# Mutating an antibody Fv against an actinomycete N-acetyltransferase domain

The target is an N-acetyltransferase domain-containing protein from Actinomycetes, possibly just one domain of it: MGRYLNRPASSGEVNDAMGSDPNHDLVPPNGLFLLARVAGRPVGCVGLRLLVPDIAEIKRMYVRPEVRGLGLGADLLAAAEDAAHALGATRTRLDTRHDLVEARRLYASHGYVEIPPYSDNPYADHWFEKRLA

The starting Fv, numbered sequentially along each chain: VH: QVQLQQSGPELVRPGVSVKISCKGSGHNEYVHSFHWVRQSHVKSLEWIGVINTEYGETNYNQRFKGKATMTVDKSSSTAYLELARLTSEDSAIYYCSRRVKTGLKTDVYWGQGTTLTVSS VL: DIMLTQSPLSLPVSLGDQASISCRSSQGFVDIDGVIPIEWYLQKPGQSPKLLIYKASKRASGVPDRFSGSGSGTDFILKISRVEAEDLGVYYCFQLMQKPYTFGGGTKLEIK

All structures and binding effects here are computed by a model, not measured.

## Round 1

Heavy-chain Y30→F in CDR-H1 comes with light-chain Y54→H in the framework and K55→P in CDR-L2. The starting Fv has no reliable placement on the target, so the old residues have no known partners. If these mutations are made, binding is likely to be comparable. The placement stays uncertain, and the starting design is kept.

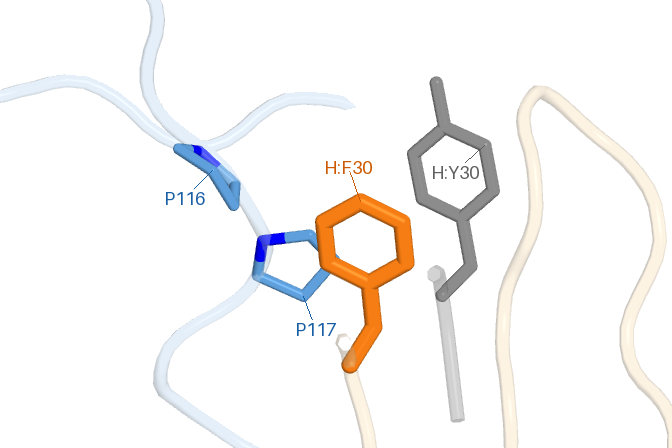
Heavy-chain Y30→F with target P116 and P117, showing the old side chain in gray, the new one in orange and target residues in blue. Dashes in these pictures mark polar contacts in a single prediction; only those that persist from model to model count as bonds in the text.

## Round 2

Heavy-chain N52→S and E54→I in CDR-H2 accompany light-chain P37→E in CDR-L1, all without established contacts. Carrying them, the predicted complex appears less stable than the starting design. No dependable pose emerges to explain why, or to single out one mutation.

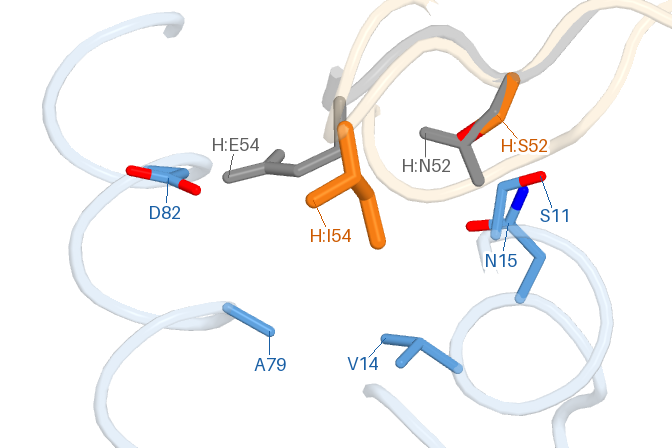
Heavy-chain N52→S and E54→I with target S11, V14, N15, A79 and D82, the old binder overlaid on the new pose.

## Round 3

Heavy-chain R99→M removes a positive charge from CDR-H3, where the arginine has no assignable partner. For binding, the mutation is predicted to be neutral. The Fv still does not settle on a site, and R99 stays.

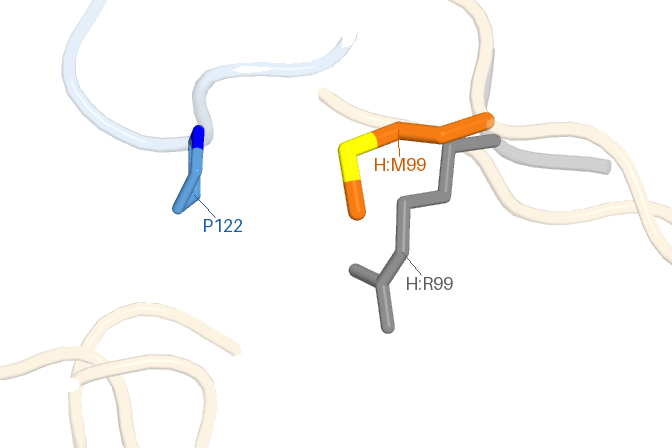
Heavy-chain R99→M with target P122.

## Round 4

Light-chain K55→I replaces a flexible CDR-L2 lysine, its contacts unknown, with a branched hydrophobic residue. If this mutation is made, binding is likely to be poorer. The pose is too uncertain to supply a reason, and losing this charge was tolerated among the mutations of round 1.

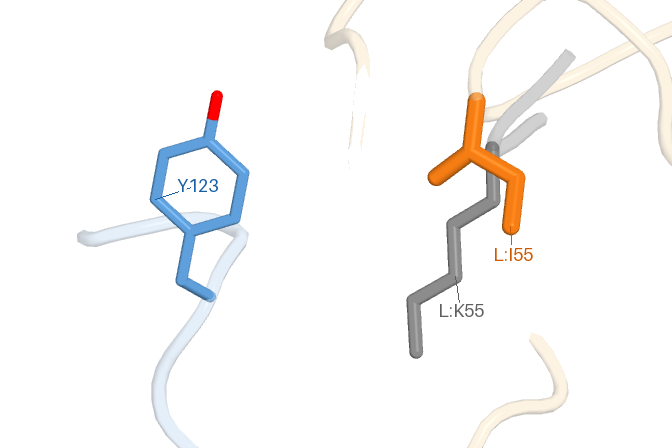
Light-chain K55→I with target Y123.

## Round 5

Light-chain D33→Y puts an aromatic ring in CDR-L1, replacing an aspartate with no defined contacts. Carrying it, the modelled complex appears about as stable as the starting design. The tyrosine rests against target R97 and L100 and makes a backbone hydrogen bond with R97. These contacts bring no clear advantage, and the mutation is set aside.

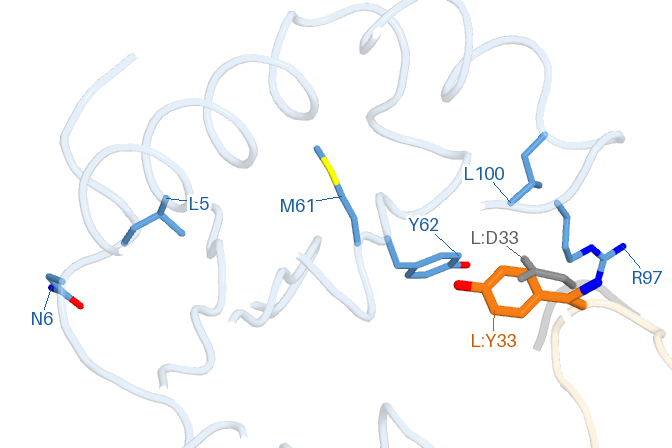
Light-chain D33→Y with target residues including R97 and L100.

## Round 6

Light-chain P37→L changes a CDR-L1 proline that has no established partner. For binding, the mutation is predicted to be strongly beneficial, and this becomes the best design so far.

The Fv now has a defined pose, with the leucine against target P122 and Y123. These loop residues offer ring surfaces that suit a hydrophobic side chain. Leucine probably reaches them better than proline can, and removing the proline may also let CDR-L1 adjust its backbone.

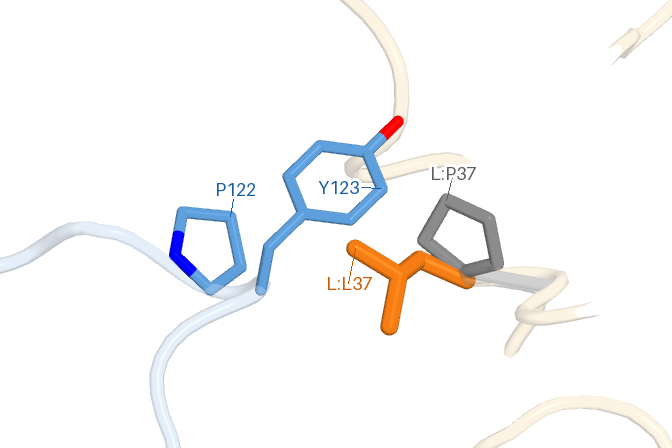
Light-chain P37→L with target P122 and Y123, the old binder overlaid on the new pose.

## Round 7

Heavy-chain Y30→F is now tried alone, with the tyrosine lying against target P117. If the mutation is made, binding is likely to be comparable. Phenylalanine keeps the contact, suggesting that the ring does the work and the hydroxyl adds little. Y30 stays.

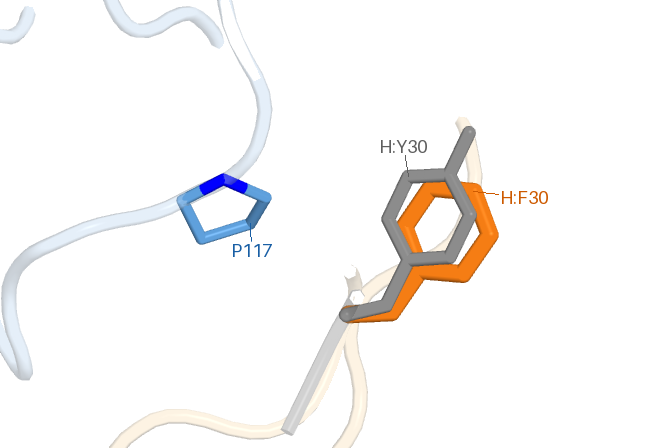
Heavy-chain Y30→F with target P117.

## Round 8

Light-chain M97→Q alters a CDR-L3 residue that touches target Y123 and hydrogen-bonds to it through the backbone. Carrying the mutation, the predicted complex appears as stable as the best design so far.

Glutamine keeps the backbone bond and trades the packing for a side-chain hydrogen bond to Y123, while heavy-chain E54 gains a salt bridge with target R93. The exchange seems roughly even, and M97 is retained.

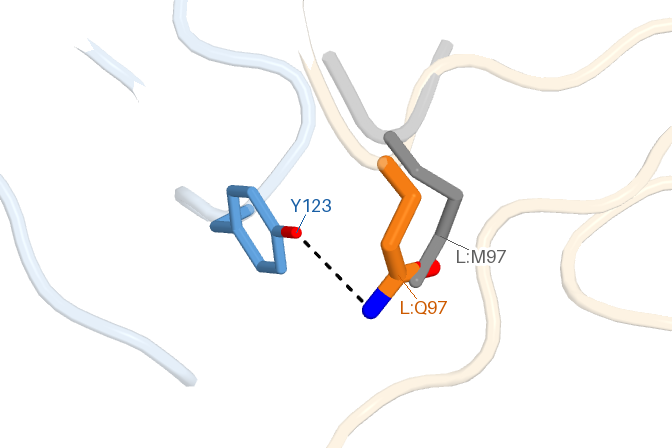
Light-chain M97→Q with target Y123.

## Round 9

Heavy-chain T53→V and Y55→F in CDR-H2 are combined with light-chain D33→Y. Heavy-chain T53 has no steady target contact, while Y55 covers target L51, V52 and Y118 and hydrogen-bonds to R93. Light-chain D33 lies against target R97 and forms a salt bridge with it. For binding, the combination is predicted to be beneficial, and all three mutations are carried forward.

Heavy-chain V53 makes no steady contact either. F55 keeps the hydrophobic contacts but loses the bond to target R93, which now pairs with heavy-chain E54. Light-chain Y33 gives up the salt bridge and lies against target R97 and L100. Elsewhere, heavy-chain Y30 reaches target P116, and heavy-chain H32 loses a hydrogen bond to the backbone of target D120. Broader nonpolar contact and the new charge pair may outweigh the losses, but no single mutation can take the credit.

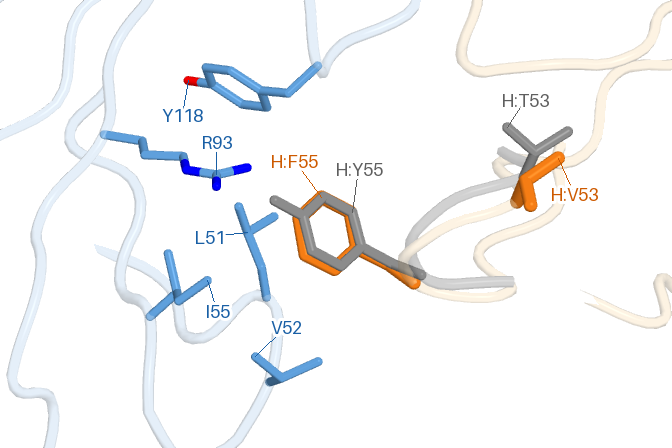
Heavy-chain Y55→F and T53→V with target L51, V52, I55, R93 and Y118.

## Round 10

Heavy-chain F55→L shrinks the side chain spanning target L51, V52 and Y118. If this mutation is made, binding is likely to be poorer. Leucine reaches only L51. Tyrosine and phenylalanine both covered the whole patch, so it probably needs the breadth of an aromatic ring, and F55 stays.

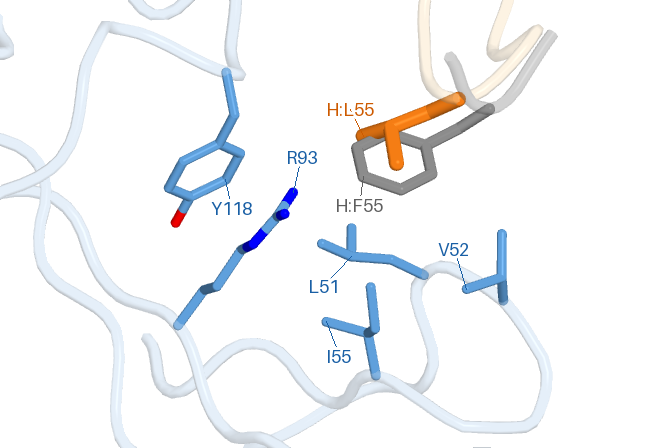
Heavy-chain F55→L with target L51, V52, I55, R93 and Y118.

## Round 11

Heavy-chain L104→T changes a CDR-H3 leucine that touches target H98 and D125. Carrying it, the modelled complex appears as stable as the best design so far. Threonine keeps H98 and loses D125, perhaps at little cost because leucine offers a carboxylate no polar partner. L104 is kept.

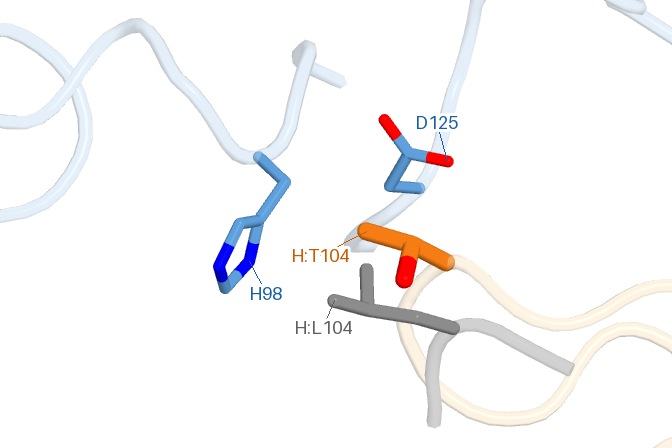
Heavy-chain L104→T with target H98 and D125.

## Round 12

Heavy-chain V100→L lengthens a CDR-H3 residue that has no lasting contact with the target. For binding, the mutation is predicted to be neutral. Leucine does not engage the target either, which probably explains the indifference, and valine remains.

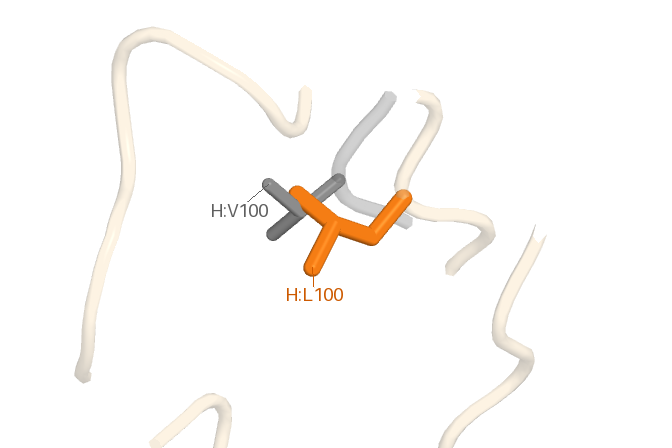
Heavy-chain V100→L, with no target residue close enough to be drawn.

## Round 13

Light-chain L37→F enlarges the residue sitting against target P122 and Y123. If this mutation is made, binding is likely to be much poorer, so L37 stays.

Phenylalanine still touches both residues, and heavy-chain F55 even gains contact with target I55. However, light-chain V35 loses its contact with target Y123, and light-chain M97 loses its backbone hydrogen bond to the same tyrosine. The rigid ring seems too bulky for this spot, disturbing the neighbors that hold Y123.

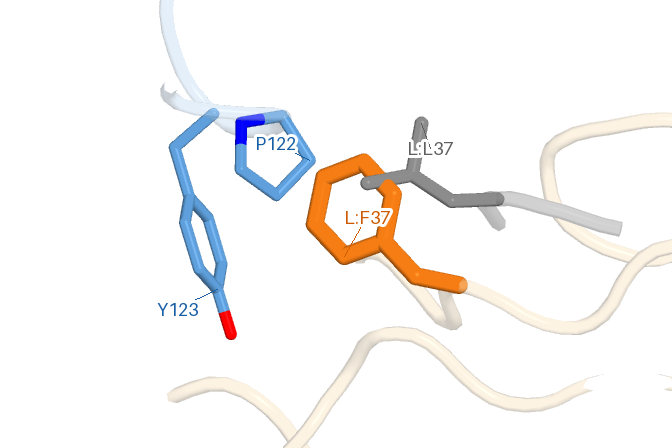
Light-chain L37→F with target P122 and Y123.

## Round 14

Light-chain V35→W replaces a small CDR-L1 residue that touches target R97 and Y123. Carrying it, the predicted complex appears less stable than the best design so far. Tryptophan keeps R97 but loses Y123, and heavy-chain Y30 comes away from target P116. The compact valine probably fits beside Y123 in a way the large indole cannot, and it is retained.

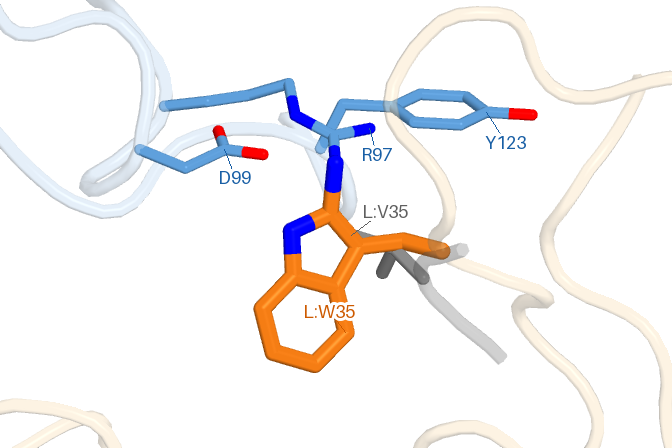
Light-chain V35→W with target R97, D99 and Y123.

## Round 15

Heavy-chain E54→V is combined with light-chain Y33→W and L37→F. The glutamate forms a salt bridge with target R93, the tyrosine touches target R97 and L100, and the leucine meets target P122 and Y123. For binding, the set is predicted to be strongly detrimental, and it is dropped.

The Fv no longer has a reliable pose. L37→F alone was very costly in round 13 and could account for much of this, so the effects of the other two mutations remain unknown.

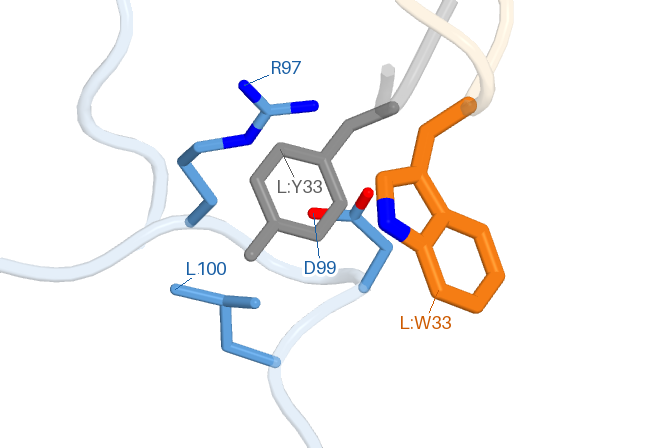
Light-chain Y33→W with target R97, D99 and L100, the variant overlaid on the earlier design's pose.

## Round 16

Heavy-chain E57→W replaces a CDR-H2 glutamate that forms a salt bridge with target R49 but also sits near the like charge of target D25. If this mutation is made, binding is likely to be poorer, and E57 stays.

Tryptophan leans on target L51, and light-chain K99 gains a salt bridge with target D120. However, the R49 pairing is gone, and heavy-chain Y30, F55 and L104 lose target P116, Y118 and D125, respectively. The lost charge pair and a shift caused by the added bulk may together outweigh any relief from repulsion.

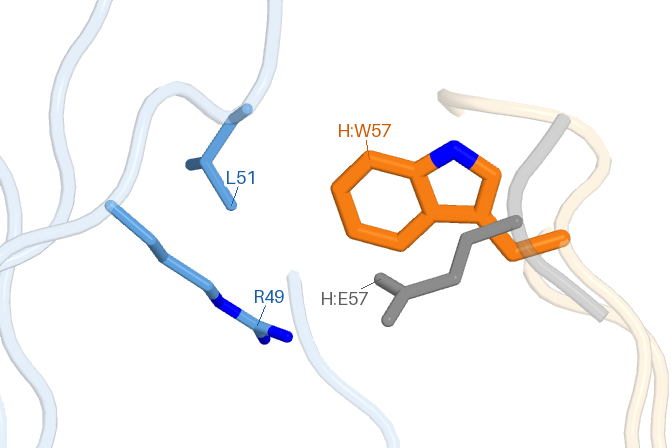
Heavy-chain E57→W with target R49 and L51.

## Round 17

Heavy-chain H32→P changes a CDR-H1 histidine that lies along target P117, Y118, S119 and D120 and hydrogen-bonds to the S119 backbone. Carrying it, the predicted complex appears more stable than the best design so far, and the mutation is kept.

Proline still touches P117, Y118 and S119 but gives up D120 and the hydrogen bond. Heavy-chain E29 and Y30 also lose target P116 and P117, respectively. The contacts do not explain the gain, though proline may stiffen CDR-H1 in a shape that suits this target loop.

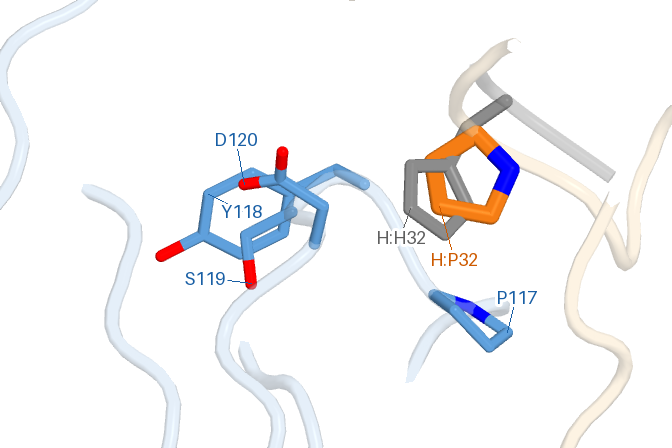
Heavy-chain H32→P with target P117, Y118, S119 and D120.

## What this target wants from a binder

The best design overall carries heavy-chain H32→P, T53→V and Y55→F with light-chain D33→Y and P37→L. It is predicted to bind far better than the start, with moderate confidence in the modelled interface.

Its sequence is: VH: QVQLQQSGPELVRPGVSVKISCKGSGHNEYVPSFHWVRQSHVKSLEWIGVINVEFGETNYNQRFKGKATMTVDKSSSTAYLELARLTSEDSAIYYCSRRVKTGLKTDVYWGQGTTLTVSS VL: DIMLTQSPLSLPVSLGDQASISCRSSQGFVDIYGVILIEWYLQKPGQSPKLLIYKASKRASGVPDRFSGSGSGTDFILKISRVEAEDLGVYYCFQLMQKPYTFGGGTKLEIK

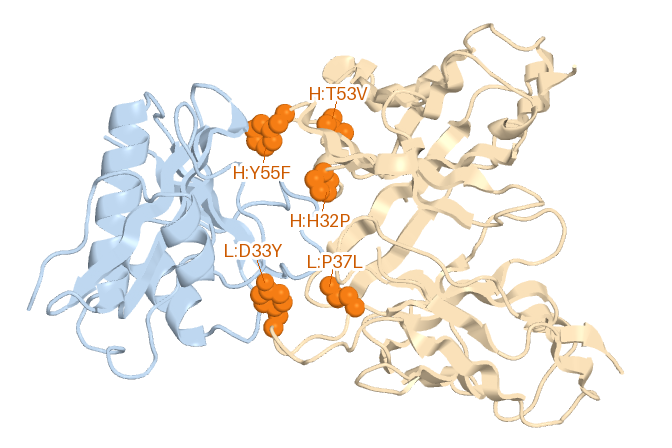
The final complex, with the target in pale blue, the binder in pale orange and side chains that differ from the start as orange spheres.

The predictions favor a close fit around the target loop from P116 to A124, especially P122 and Y123. Light-chain position 37 needs a medium-sized hydrophobic residue such as leucine, and position 35 a compact one such as valine. Light-chain Y33 meets target R97 and Y123, light-chain L96 touches P122, and light-chain position 97 makes its backbone bond to Y123 with either methionine or glutamine.

Along the earlier part of that loop, proline is favored over histidine at heavy-chain position 32. Heavy-chain N52 hydrogen-bonds to the backbone of target Y118, and heavy-chain K101 to those of P122 and A124, though neither was tested alone.

On the target's strands, the predictions favor an aromatic ring at heavy-chain position 55 over L51 and V52, flanked by acidic heavy-chain E54 and E57 facing R93 and R49. Light-chain K55 adds a salt bridge with target D125. Of these charge pairs, only that of E57 was probed by a single mutation in a defined pose.

Heavy-chain positions 30, 100 and 104 tolerate the modest changes tried. The predictions argue against bulky rings at light-chain positions 35 and 37, shrinking heavy-chain F55 to leucine, and trading heavy-chain E57 for tryptophan.